The target is an ANTAR domain-containing protein from Arthrobacter.

Target sequence: MRGSIMETYPFVDAGMWELKYQELLLRFEQERAKVGQLYEALASRDVIGQAKGVLMERHRLDADSAFQLLMLASSRTNLKLHEVARKLVTTGVLVAPEP

Starting nanobody, numbered sequentially along the chain: QVQLVESGGGLVQAEGSLRLSCLVSGDISNFIYLGWYRQAPGKQREFVARILSSGSIEYADSVRGRFTISKDNSKKTLYLQMGSLQPEDTAVYYCRLLTLYDYWGQGTQVTVSS

Structure prediction before any mutation:
């Protein structure tokens, strides 16, 4: 039977290639997720820095006080800090609950 | 709501002293700073002194060494102790509270005669 030609080929070698392939796929997906997380972190830091600059100019604040104000807005609205920062940068409005 | 009410202004002789008070009504647990500003006739409002929520204190150069800002949390009162007063200190003095919102008092007149 010519269907047994794979018997001259080590089954351990074929099994090793399959395990290597699956391992590589797993590593690729893990690295893709890492890159995505790093891009999100970078974008968040950038927009928070921009928002701090807006508040520093608007209120004559130092960077620490401007950051405190962003954190206060984030806490009182239950929005993530980068979401508050993005809204400020794009609209000029620092989100806040009604007084 | 938050309200600020200044008091303690008046007429004082040069080299005299005066203490301003600012009573804060409402919740101030999340403030960024409390401060004093002043506006002399024909001039723009200018910074005098402030206390940041960190406890740090800042003064304008023109008042450093002569004025002392302080607060009493139990009385919800901000103070400005003004010493060695000069005619150029004549102004309306305003209390300011910065939170998520920007609050100002109505002001108290300080007049320093020569």

All complexes described here were modeled, so the binding outcomes drawn from them are predictions rather than measurements.

The first design carried L100Y in the binder's CDR3, where the leucine had rested against the target's helical residues L72, A73 and R76 and its loop residue A96. It ranked far lower than the starting nanobody, which remained the incumbent. The tyrosine variant could not be placed on the target with confidence, so its contacts were unknown. A long, rigid ring may have been a poor fit for a space that suited a compact aliphatic side chain.

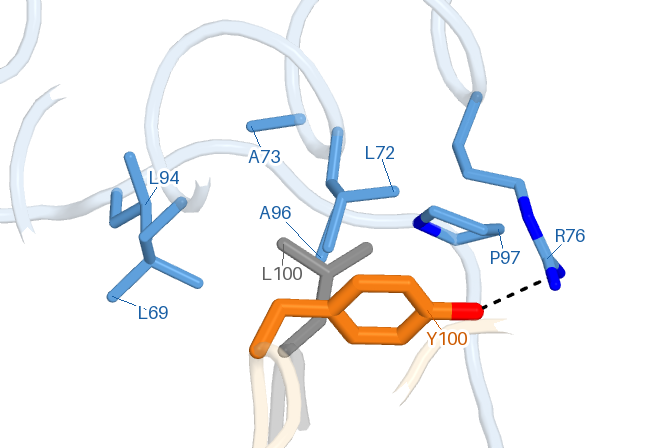
L100Y is shown with the old side chain in gray, the new one in orange and the target's residues in blue, among them L72, A73, R76 and A96. In every panel, a dashed line is a polar contact in that particular model; the text goes by what most predictions agree on, which may be fewer bonds.

F31Y added a hydroxyl to a CDR1 phenylalanine that had only grazed the target's Q68. The ranking was essentially unchanged, and the incumbent stayed. Tyrosine made the same marginal contact, which suggested that the hydroxyl had found nothing useful to bond with.

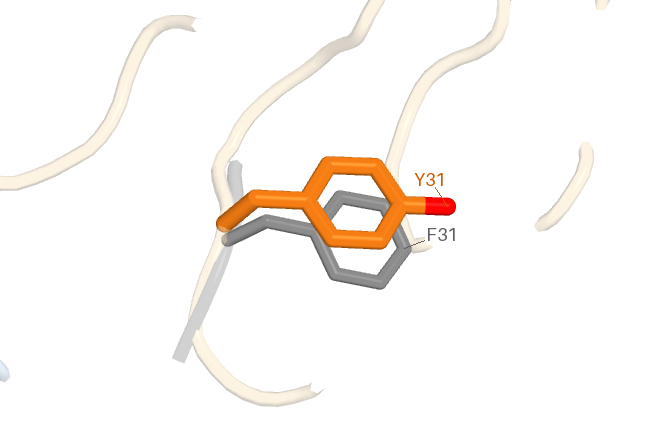
F31Y is shown alone, with no target residue near enough to be drawn.

Also in CDR1, I32P replaced an isoleucine that lay against the target's L61, Q68 and L69. This design ranked level with the incumbent and was not kept. Proline brushed those residues and S65 only lightly, and the binder's N30 lost contact with L72. In CDR2, however, L52 settled against the target's L61 and D62, and S54 formed a hydrogen bond to D62. Gains in one loop may have offset losses in the other.

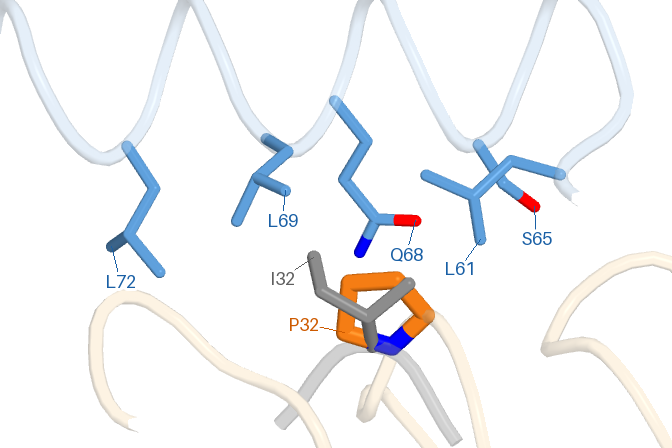
I32P is shown among the target's L61, S65, Q68, L69 and L72.

Y101S changed a CDR3 tyrosine that contacted A96 and P99 in the target's C-terminal tail and hydrogen-bonded to the backbone of P97. The mutant was predicted to bind worse and was dropped. Its model gave no reliable arrangement of the complex. Serine was probably too short to supply either the broad packing surface or the reach of tyrosine.

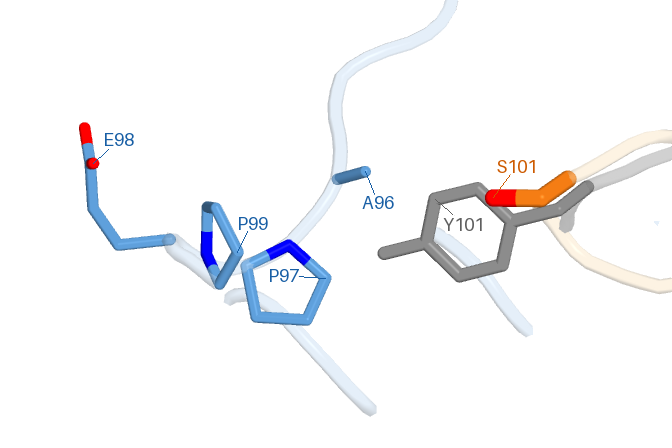
Y101S is shown beside the target's A96, P97, E98 and P99.

With F31Q, the CDR1 phenylalanine that skimmed the target's Q68 became a polar, flexible glutamine. The prediction hardly moved, so F31 was retained. Glutamine also just skimmed Q68. Since the ring could be removed as harmlessly as it could be hydroxylated, this position seemed to contribute little to the interface.

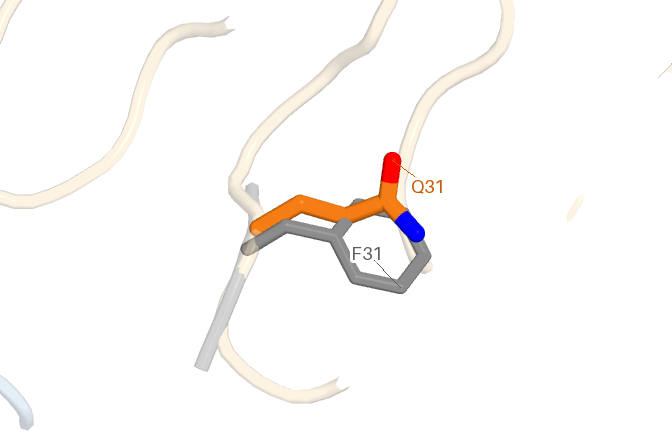
F31Q appears without target residues, as none lay close enough to draw.

L52M altered a CDR2 leucine that made only slight contact with the target's S65. The design ranked higher and became the incumbent. Methionine lightly touched L61 as well as S65, and elsewhere the binder's R96 gained a hydrogen bond to the target's H59. The longer, unbranched side chain may have let the binder sit more comfortably, although its own contacts were too faint to explain the gain fully.

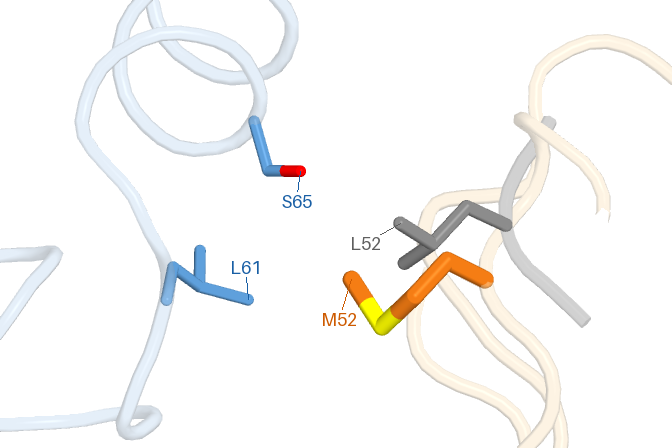
L52M is shown next to the target's L61 and S65.

On the M52 background, L100F replaced the CDR3 leucine, which now contacted the target's L94 along with L72, A73, R76 and A96. Predicted binding was far worse, and the leucine stayed. No dependable model of the bound state emerged. Phenylalanine has no hydroxyl, so the earlier trouble with tyrosine probably came from the size or shape of the ring itself.

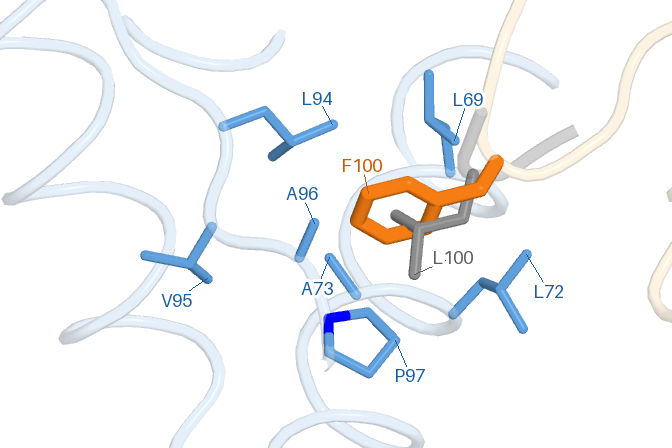
L100F is shown among target residues including L69, L72, A73, L94 and A96.

L100Y was then tried on the same background, again replacing the leucine that lay between the target's helix (L72, A73, R76) and tail (L94, A96). It ranked lower than the incumbent and was discarded. This time the tyrosine could be placed: it kept L72, A73, R76 and A96 and reached P97, but lost L94. An aromatic ring could thus be accommodated in a model, yet apparently fitted less well than leucine.

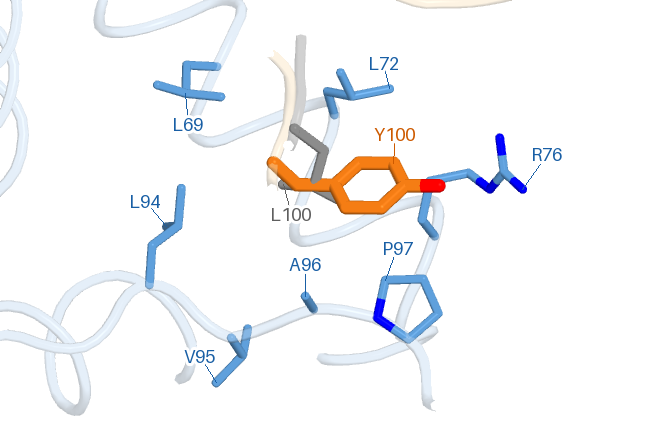
L100Y is shown with nearby target residues including L72, R76, L94, A96 and P97.

The mutation L98I swapped one isomer for another in CDR3, where leucine leaned on the target's H59 and L61. The result was a lower rank, and the incumbent held. Isoleucine only grazed H59 and no longer reached L61, while the hydrogen bond from the binder's R96 to H59 disappeared. Isoleucine branches closer to the backbone, so it probably put its bulk in the wrong place despite being similarly hydrophobic.

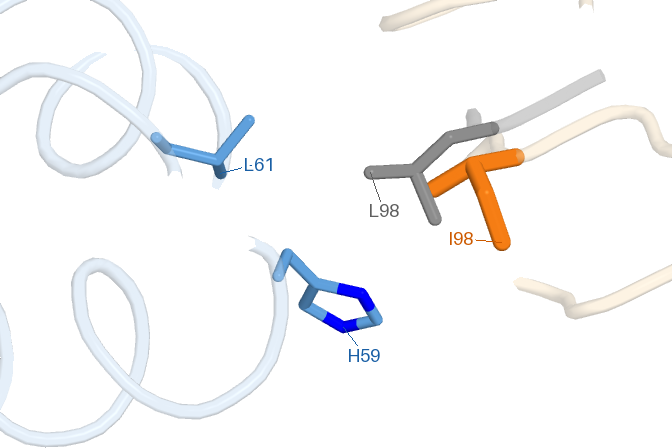
L98I is shown beside the target's H59 and L61.

I32F put an aromatic ring in place of the CDR1 isoleucine that contacted the target's L61, Q68 and L69. It ranked about the same and was not adopted. Phenylalanine kept Q68 and L69 but lost L61, and the binder's S53 lost its hydrogen bond to Q68. The binder's L100 and Y101 traded the target's A96 for V95, and framework residue F47 met the target's R60. As with proline here, the interface appeared to rearrange without a net benefit.

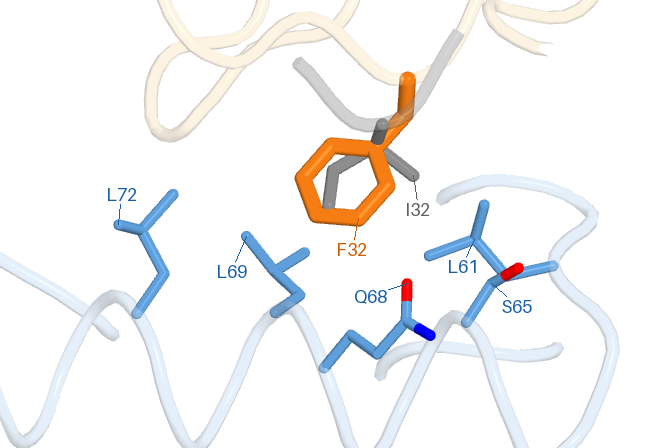
I32F is shown among the target's L61, S65, Q68, L69 and L72.

S56R lengthened a CDR2 serine that had made no consistent contact with the target. This design was predicted to bind better and took over as the incumbent, carrying both M52 and R56. Arginine formed a salt bridge with D62 in a target loop, while the hydrogen bond between the binder's R96 and the target's H59 was lost. Bringing a long, positively charged side chain near an acidic residue was the likely benefit.

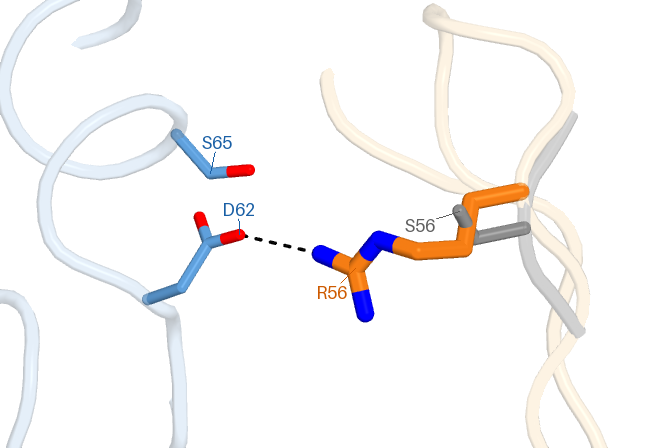
S56R is shown near the target's D62 and S65.

Y33F removed the hydroxyl from a CDR1 tyrosine that lay against the target's L61. The design ranked higher, and F33 joined M52 and R56 in the incumbent. Phenylalanine kept the L61 contact, and the binder's R96 regained its hydrogen bond to H59. A purely nonpolar ring may have suited the neighboring leucine better, since a hydroxyl is costly to shield from water unless it finds a partner.

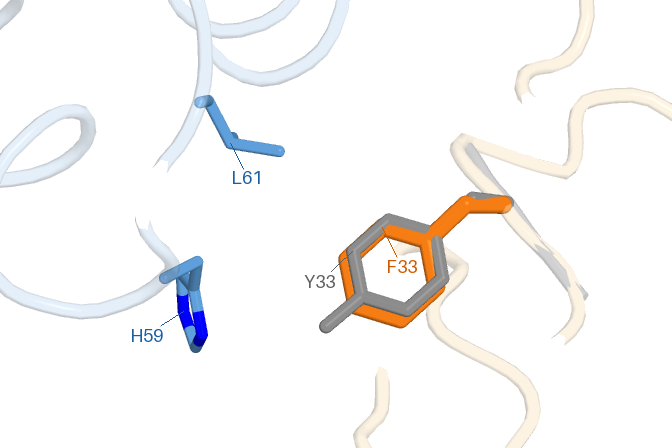
Y33F is shown beside the target's H59 and L61.

L98H introduced a polar ring at the CDR3 leucine that contacted the target's H59 and L61. It ranked far below the incumbent and was rejected. Histidine stayed against H59 but lost L61, and the hydrogen bond from the binder's R96 to H59 vanished. Isoleucine had given up these same interactions, which suggested that leucine's shape mattered here. The polarity of histidine may have accounted for the larger drop.

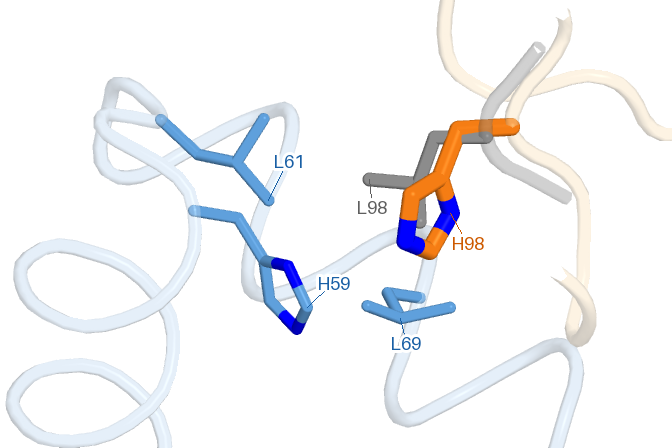
L98H is shown with the target's H59, L61 and L69.

In CDR2, S53G removed a serine side chain at a position that hydrogen-bonded to the target's Q68. Predicted binding stayed about the same, and serine was retained. Glycine had no lasting contact with the target, and the binder's N30 came away from L72. Neither interaction appeared essential, perhaps because a hydrogen bond at the edge of an interface is readily replaced by one to water.

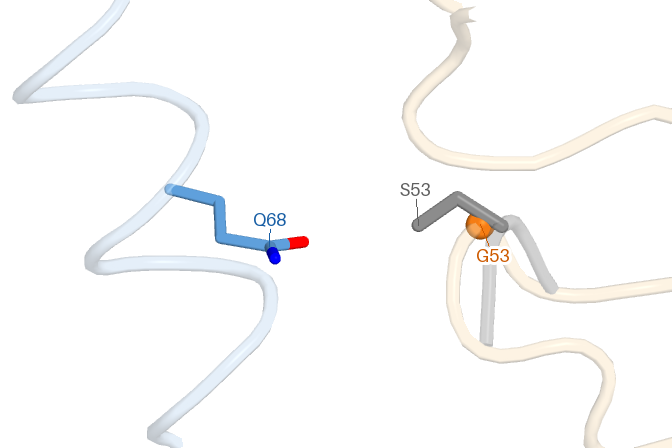
S53G is shown near the target's Q68.

N30D placed a negative charge on a CDR1 asparagine that rested against the target's L72. There was no appreciable change in rank, so the incumbent stood. Aspartate preserved the L72 contact and added a salt bridge with the target's R76. The attraction may have been cancelled by the cost of pulling both charged groups partly out of water.

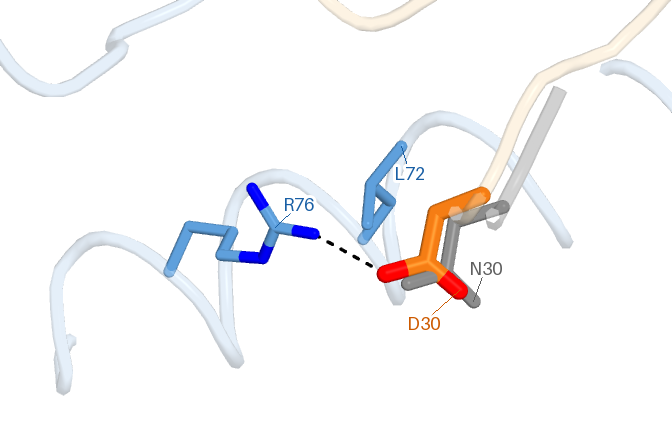
N30D is shown with the target's L72 and R76.

R56K exchanged one basic residue for another in CDR2, where arginine formed the salt bridge to the target's D62. The two designs ranked alike, and arginine stayed. Lysine made no persistent contact with the target. This qualified the reading of S56R: a positive charge in the vicinity of D62 may have been enough, without a fixed salt bridge.

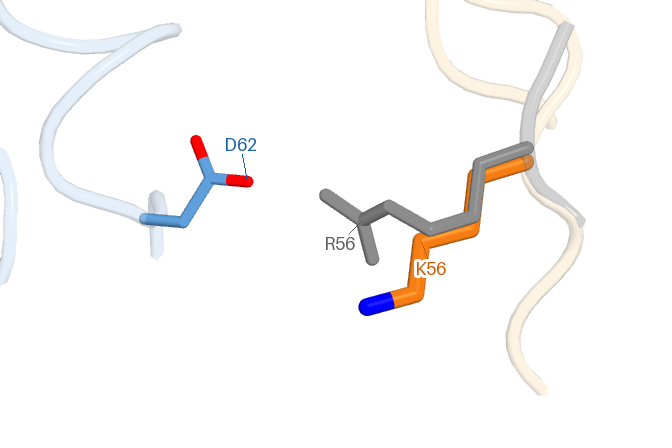
R56K is shown near the target's D62.

N30S shortened the CDR1 asparagine beside the target's L72. The design was predicted to bind about as well as the incumbent and did not replace it. Serine still touched L72, so the contact did not seem to require the amide group.

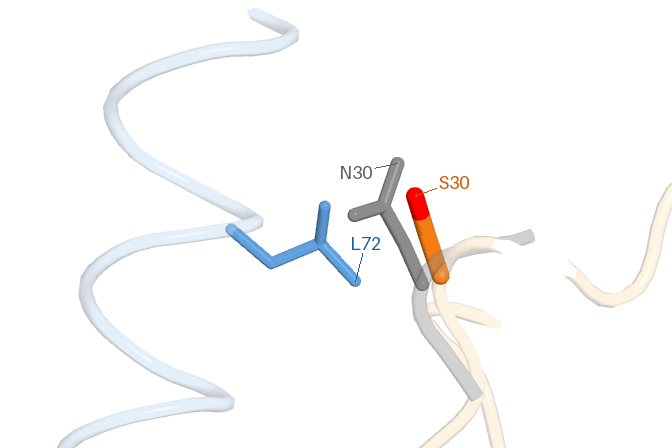
N30S is shown next to the target's L72.

N30A reduced the same asparagine, with its L72 contact, to a methyl side chain. Again the rank held steady, and N30 was kept. Alanine also lay against L72. With charged, polar and nonpolar replacements all faring alike, the contact probably depended more on where the loop ran than on the chemistry of these small side chains.

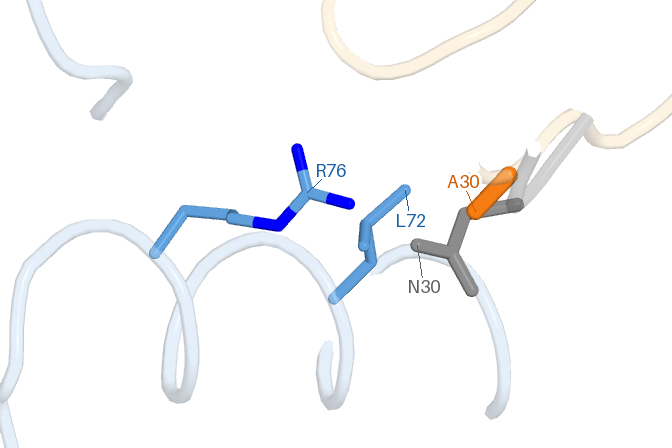
N30A is shown with the target's L72 and R76.

T99V replaced a hydroxyl with a methyl group in CDR3, where threonine lightly touched the target's L69 and L72. This mutant was predicted to bind worse and was set aside. Valine made the same faint contacts, but the neighboring binder residue L98 lost its contact with the target's L61. The hydroxyl may have helped hold the loop in shape, though the contacts did not establish this.

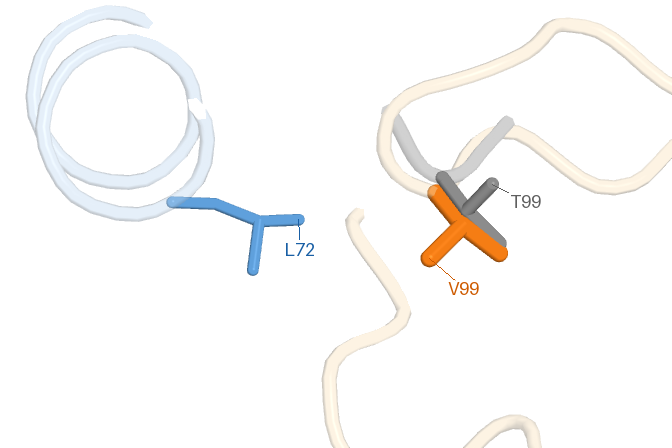
T99V is shown beside the target's L72.

The best design overall carried L52M, S56R and Y33F, and it ranked far higher than the starting nanobody, with a confidently modeled interface.

Its sequence was: QVQLVESGGGLVQAEGSLRLSCLVSGDISNFIFLGWYRQAPGKQREFVARIMSSGRIEYADSVRGRFTISKDNSKKTLYLQMGSLQPEDTAVYYCRLLTLYDYWGQGTQVTVSS

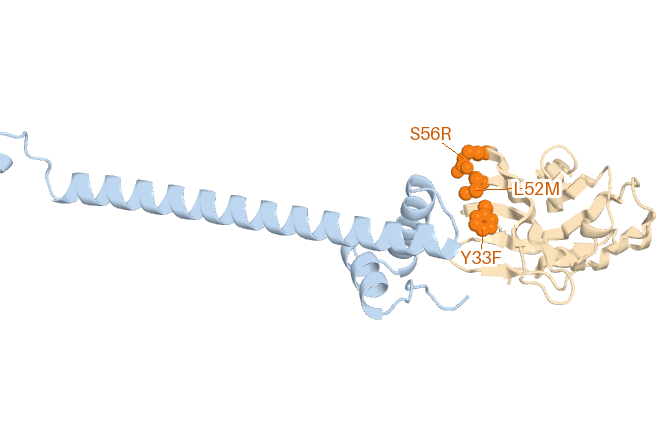
The whole final complex is shown with the target in pale blue, the binder in pale orange and the side chains that differ from the start as orange spheres.

Taken together, the predictions favored a binder anchored by a closely fitted CDR3. They preferred leucine at binder position 98, against the target's H59 and L61, and leucine at 100, between the helical L72, A73 and R76 and the tail's L94 and A96. Tyrosine at 101 covered the tail and bonded to its backbone, and threonine was preferred to valine at 99. The substitutions to avoid were aromatic rings at 100, isoleucine or histidine at 98, valine at 99 and truncation of 101 to serine.

Around that core, the predictions favored a nonpolar phenylalanine at binder position 33 against the target's L61, a flexible methionine at 52, and arginine or lysine at 56 near the target's D62. The final model also showed the binder's R50 bonding to the backbone of H59 and R60, R96 bonding to H59, and Q1 touching P99, but these binder positions were never varied. Positions 30, 31, 32 and 53 tolerated the replacements tried without gaining from them. Predicted binding improved when the CDR3 side chains were preserved and the residues facing the target's L61 and D62 were refined.